The target is the bacterial control protein C.MunI.

Target sequence: MNDIKIRFGNKLKKLRKEKTDLSQESFAAQIDLDRTYYSSIENGKRNVSLVNLEKISAGLGITLSELFSDIEKE

Starting binder, a nanobody numbered sequentially along its chain: QVKLQQSGGGLVQPGGSLRLSCAASESDLSKSIMGWYRQAPGNQRELVATIFAAGLPRYADSVKGRFTISRDNAKNTVYLQMNNLEPGDTAVYYCNLIDFSSGGRYYDYWGQGTQVTVSS

Here is the predicted structure of the unmutated complex.
């Protein structure tokens, strides 16, 4: 099954490592997100809110468009 | 309301160096990103370098190895050391602060800009 939450979580993990070189916990802390909430997103277990997507994209230094690029090809 | 005070900039010859600084007026920036973007006439504003409060820097490819960003959290001040400057570095440099410390939402602040000109 090609679950959008899993596909997004995988891309987010890759982007976090590429753009920040921070651990999951450290990145979440730096952008003021609960670490369990953030971890759940990366693990494909949470339907992330739009507001939190904006915080994540700001933390990564990329646009929302970039955040979701190629997600539908996976 | 956070205010950003930029300093530095000016005219320098190719190969020269400049140091920019930017101080934020807010005392609690433990969850934030500070840095610089630049804009040349006719171009979009582009990232130069940013740094988390945790001290991890990010650089545009065009400045890696030449520019160094650092941050003094006690003073809420960010510095950009620009070495081996090239004419292509000519732009208005804007300090940026992304403040996550307020909870819920984040806030995005910009300095007034400072001109950097690299010319013989």
């Amino acid at each position: 099954m090609n679950d959008i939450k899993i596909r997004f979580g995988n891309k987010l993990k890759k982007l976090r490592k590429e753009k920040t070189d921070l651990s999951q916990e450290s990145f979440a802390a730096q952008i003021d997100l609960d670490r369990t909430y953030y971890s759940s997103i990366e693990n494909g277990k949470r339907n992330v809110s739009l507001v939190n997507l904006e915080k994540i994209s700001a933390g990564l230094g990329i646009t929302l468009s970039e955040l979701f690029s190629d997600i539908e090809k996976e | 309301q956070v205010k950003l005070q930029q300093s530095g900039g000016g005219l320098v010859q190719p190969g020269g160096s400049l140091r920019l600084s930017c101080a934020a007026s807010e005392s609690d920036l433990s969850k934030s990103i500070m840095g610089w973007y630049r804009q040349a006439p006719g171009n979009q504003r582009e990232l130069v370098a940013t740094i988390f409060a945790a001290g991890l820097p990010r650089y545009a490819d065009s400045v890696k190895g030449r520019f160094t960003i650092s941050r003094d959290n006690a003073k809420n001040t960010v510095y950009l050391q620009m070495n081996n400057l090239e004419p292509g570095d000519t732009a208005v440099y804007y300090c940026n602060l992304i403040d996550f410390s307020s909870g819920g939402r984040y806030y995005d602040y910009w300095g007034q800009g400072t001109q950097v000109t690299v010319s013989s």

Every structure and outcome here is a computer prediction, and none comes from a laboratory measurement.

## Variant 1: Y106K

Would Y106K, in the binder's CDR3, be likely to compromise its hold on the target?

Yes, the predicted hold is far weaker. Y106 lies against E54, K55 and A58 on a target helix, but with lysine the binder cannot be placed reliably. Although lysine could in principle pair with E54, it removes a flat ring and brings positive charge near K55, either of which may explain the loss.

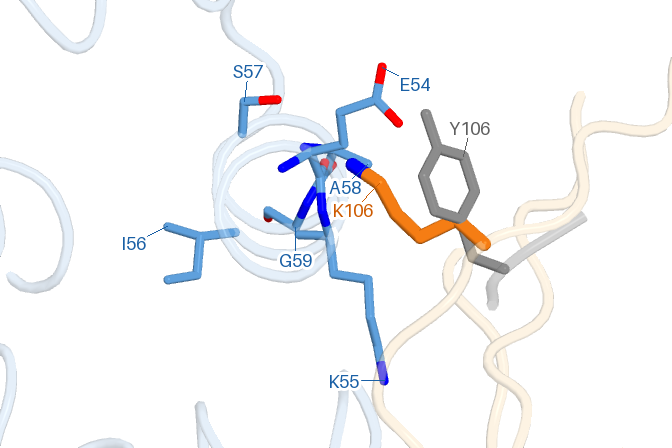
Y106K overlaid on the parent's pose near target E54, K55 and A58, with the old side chain gray, the new one orange and target residues blue. Here and below, any dashes link polar atoms that lie close in one sampled model; the text counts only contacts that most of the models share.

## Variant 2: K31W

In which direction does K31W, in CDR1, shift affinity for the target?

Downward, and steeply, according to the prediction. The binder's K31 rests against D32 in a target loop and forms a salt bridge with it. The tryptophan variant has no dependable pose, probably because a bulky, neutral ring cannot replace that pairing of opposite charges.

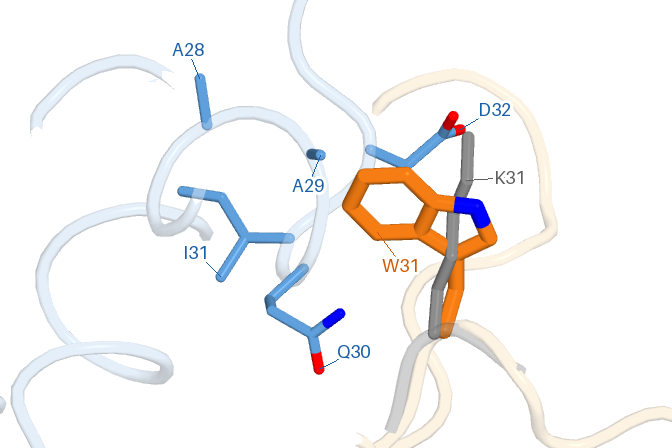
K31W overlaid on the parent's pose near target Q30, I31 and D32.

## Variant 3: L56V

Briefly, what does L56V in CDR2 do to binding?

It improves predicted binding. Valine keeps leucine's contact with target L22, so a shorter hydrophobic side chain seems sufficient. Elsewhere, the binder's K31 gains hydrogen bonds to target A29 and Q30, and its I33 reaches Q30, while F52 loses target F27 and A54 loses its backbone hydrogen bond to Q30. The benefit may come from this resettling. The parent sequence now carries L56V.

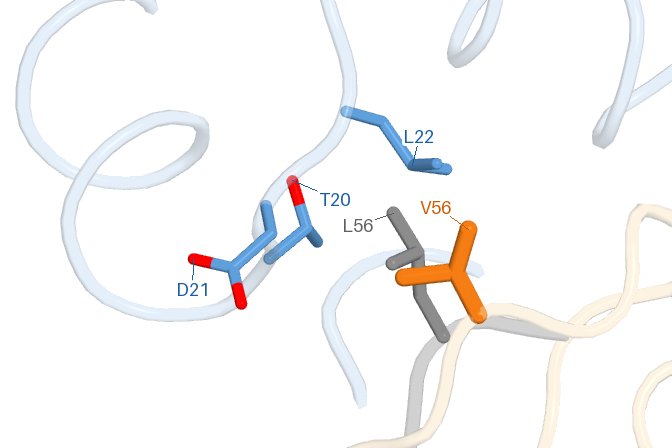
L56V beside target T20, D21 and L22.

## Variant 4: G104A

Is G104A, in CDR3, likely to loosen the binder's grip?

Probably not; the modelled grip stays about the same. Here G104 only grazes target D32, V51 and K55, and alanine still grazes the last two. The contacts gained and lost with L56V largely revert, and A54 also settles against target Q30. The added methyl group seems tolerable in this setting, but the mutation is not kept.

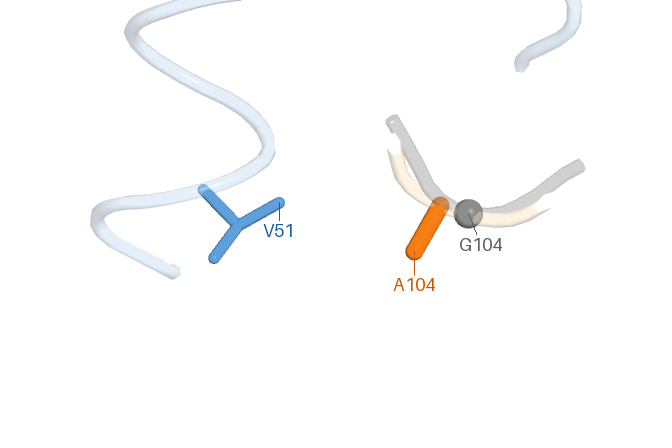
G104A beside target V51.

## Variant 5: F100Y

Which way does affinity move with F100Y in CDR3?

Predicted affinity drops sharply. The binder's F100 nestles among target Q30, I31, K55 and A58, whereas the tyrosine variant finds no convincing position. Tyrosine adds only a hydroxyl, which suggests that this partly hydrophobic site lacks either room or a hydrogen-bonding partner for it.

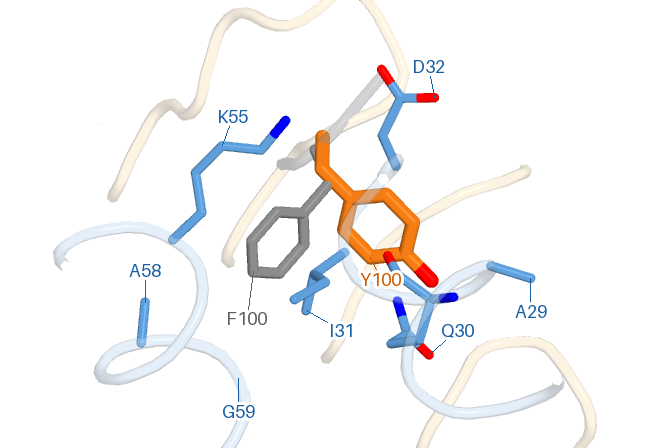
F100Y overlaid on the parent's pose among target Q30, I31, K55 and A58.

## Variant 6: Y106H

In short, how does Y106H in CDR3 affect binding?

Binding is expected to improve. Histidine covers the same target residues as tyrosine, E54, K55 and A58, while the binder's K31 gives up its hydrogen bond to the backbone of target A29. Set beside the lysine result, this suggests that position 106 suits a flat ring, though the contacts do not show why the smaller one does better. Y106H joins L56V in the parent sequence.

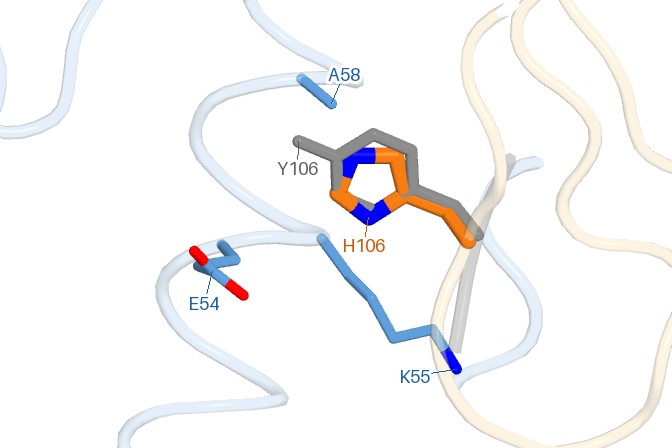
Y106H against target E54, K55 and A58.

## Variant 7: G104A

Would G104A compromise the hold now that the parent sequence includes Y106H?

Yes, the computed hold is much weaker. In this parent, the backbone of G104 makes a hydrogen bond to target K55, and with alanine no trustworthy pose emerges. Glycine can adopt backbone angles that alanine disfavors, and the bond may depend on them. That would fit the earlier tolerance of alanine, in a parent lacking this bond.

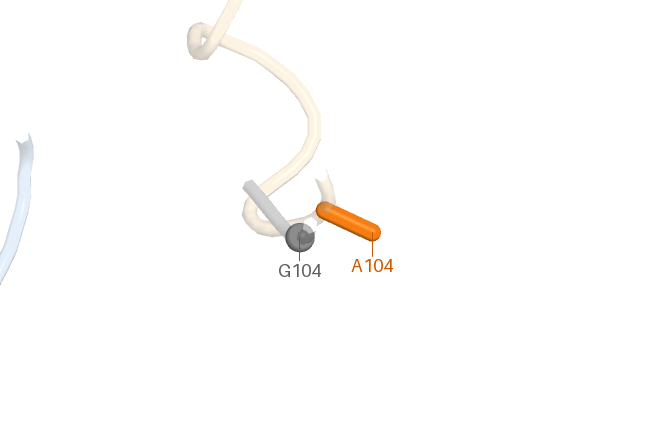
G104A, with no target residue near enough to be drawn.

## Variant 8: R58T

In which direction does R58T, in CDR2, push affinity?

Far downward, by prediction. The binder's R58 donates hydrogen bonds to the target backbone at K19, G59 and L60, and the threonine variant has no reliable placement. Arginine's long side chain ends in a group that can serve several carbonyl oxygens at once; threonine is probably too short to reach them.

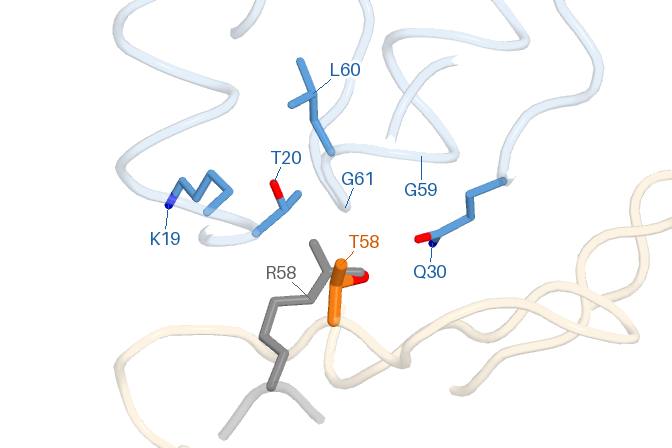
R58T near target K19, G59 and L60.

## Variant 9: I98F

Briefly, what does I98F in CDR3 mean for binding?

It severely impairs predicted binding. The binder's I98 sits against target A58, and with phenylalanine the model cannot settle on a pose. Both side chains are hydrophobic, so shape is the likelier problem: a large, rigid ring may not fit where F100 and H106 also meet the helix.

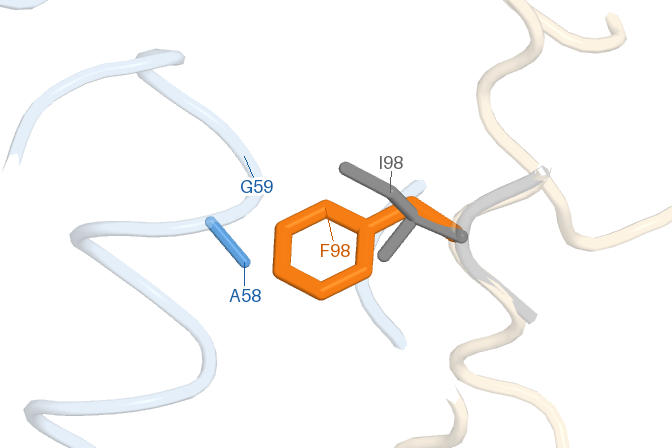
I98F overlaid on the parent's pose near target A58 and G59.

## Variant 10: A54L

Is A54L, in CDR2, likely to weaken the hold on the target?

That is unlikely; the predicted hold hardly changes. Like alanine, leucine touches target Q30 and makes a hydrogen bond to it through the binder's backbone. There seems to be room for a larger side chain, but the extra hydrophobic surface finds no new partner. The parent sequence keeps A54.

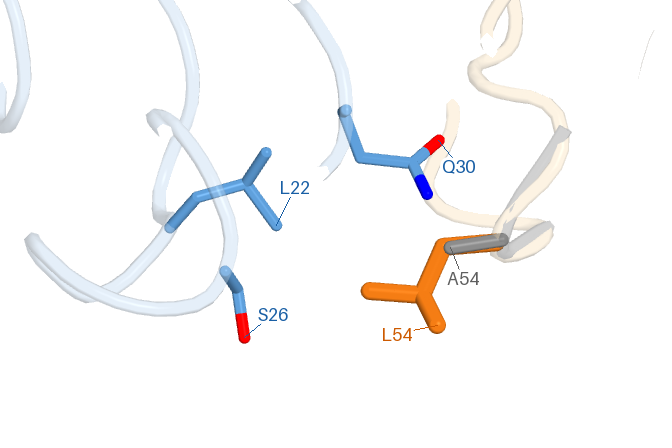
A54L beside target L22, S26 and Q30.

## Variant 11: S32V

Which way does S32V, in CDR1, move affinity?

Modelled affinity falls a long way. The binder's S32 only brushes target Q30, yet the valine variant lacks a credible pose. So slight a contact does not explain the result. Possibly the small, polar serine helps shape the loop that presents its neighbors K31 and I33.

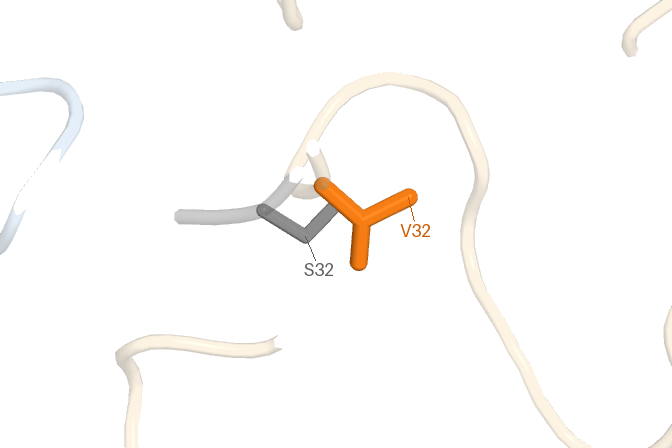
S32V, with no target residue close enough to appear.

## Variant 12: I33S

In brief, how does binding respond to I33S in CDR1?

It is predicted to suffer badly. The binder's I33 lies on target G59, and with serine no dependable complex is found. Glycine has no side chain, so its backbone offers a surface for a hydrophobic partner to cover. Serine is probably too small and polar for that role.

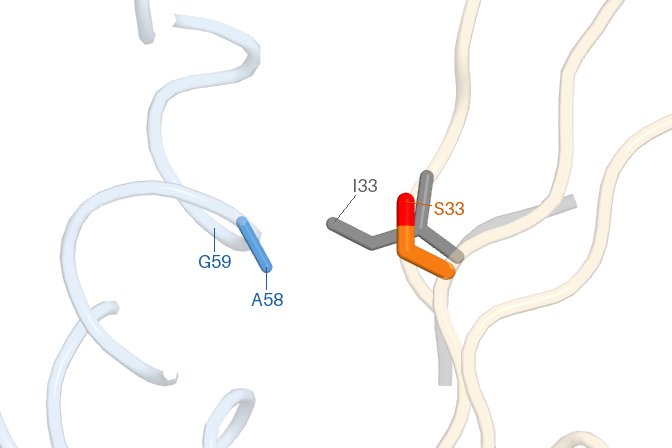
I33S overlaid on the parent's pose near target A58 and G59.

## Variant 13: S30T

Would S30T, in CDR1, be expected to compromise the grip?

Yes, the predicted grip weakens, though the binder still finds a pose. Serine and threonine both make only glancing contact with target Q30. The differences appear in CDR3, where G104 loses its hydrogen bond to target K55 and H106 stops packing against that residue. The added methyl may nudge the whole binder, but the local contacts give no clear cause.

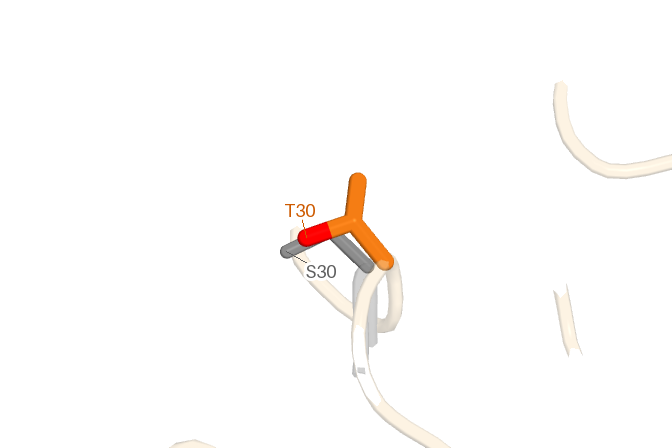
S30T, with no target residue within drawing range.

## Variant 14: R105G

In which direction does R105G, in CDR3, shift affinity?

In neither; predicted affinity is about unchanged. The binder's R105 just skims target V51, and glycine skims V51 and K55, so the arginine side chain seems to contribute little. G104 and H106 lose the same contacts with K55 as in the S30T variant, which suggests those losses alone do not explain that earlier drop. R105G is not carried forward.

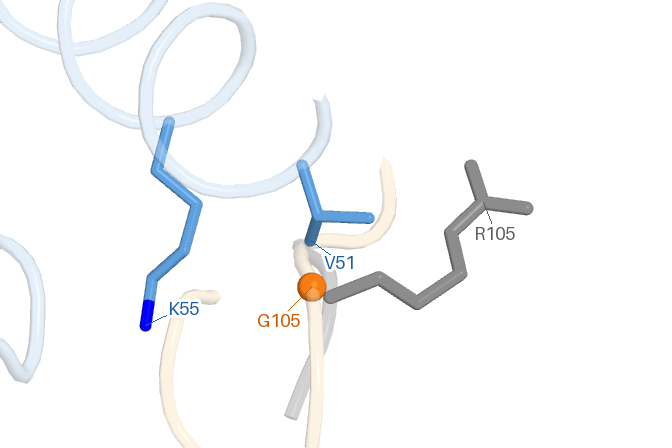
R105G near target V51 and K55.

## Variant 15: F100Y

Briefly, what does F100Y do to binding in the parent sequence that carries both L56V and Y106H?

It greatly impairs computed binding. Here F100 packs against target I31, K55 and A58, and tyrosine again leaves the binder without a reliable pose. The same result in two backgrounds strengthens the inference that this site does not accommodate a hydroxyl at the tip of the ring.

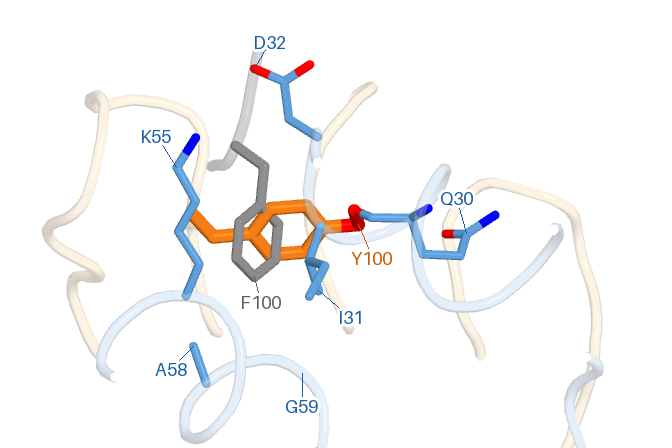
F100Y among target I31, K55 and A58.

## Variant 16: A54N

Would A54N, in CDR2, be likely to compromise the binder's hold?

No, the hold is predicted to tighten. Alanine touches target Q30 and makes a backbone hydrogen bond to it, while asparagine gives up both and only grazes target L22. These contacts do not account for the gain. Since leucine made no difference, asparagine's polarity or backbone preferences may suit this loop. A54N enters the parent sequence.

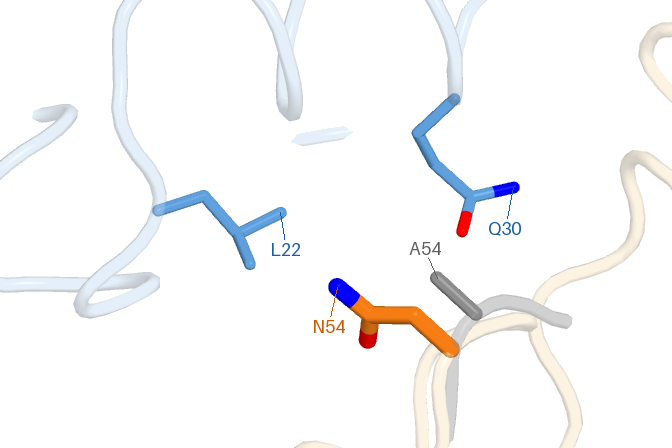
A54N beside target L22 and Q30.

## The resulting design

The best design overall combines A54N, L56V and Y106H. It is predicted to bind far better than the starting nanobody, although its modelled interface is only moderately certain.

Final sequence: QVKLQQSGGGLVQPGGSLRLSCAASESDLSKSIMGWYRQAPGNQRELVATIFANGVPRYADSVKGRFTISRDNAKNTVYLQMNNLEPGDTAVYYCNLIDFSSGGRHYDYWGQGTQVTVSS

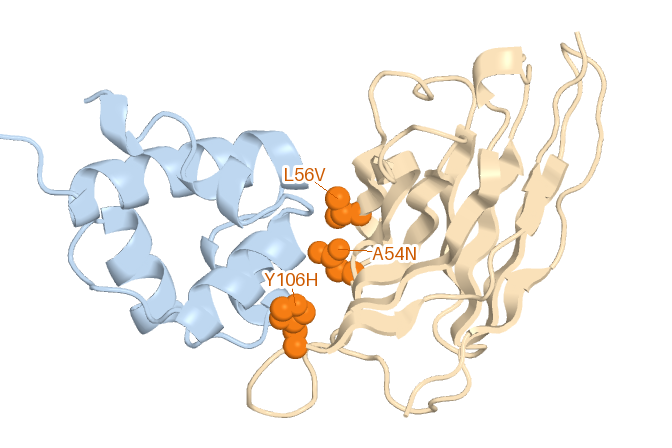
The whole final complex, with the target pale blue, the binder pale orange and the side chains that differ from the start shown as orange spheres.

## What does this target want from a binder?

The predictions favor close, mostly hydrophobic packing on the target helix from E54 to G59. On the binder, that means phenylalanine at 100, isoleucine at 33 and 98, and a ring at 106, where histidine does better than tyrosine. Glycine at 104 is the safer choice beside target K55.

Polar contacts appear to anchor this patch. The binder's K31 pairs with target D32, its R58 bonds to the target backbone at K19, and its A53 backbone bonds to target Q30. In CDR2, the predictions also favor a compact valine at 56 against target L22 and asparagine at 54. The binder's F52 covers target T20, L22 and Q30, but its importance is untested.

The predictions argue against a hydroxyl on the ring at binder position 100, an aromatic at 98, a small polar residue at 33, lysine at 106, and giving up the long, charged side chains at 31 and 58. They also favor leaving the serines at 30 and 32 unbranched, even though both hardly meet the target.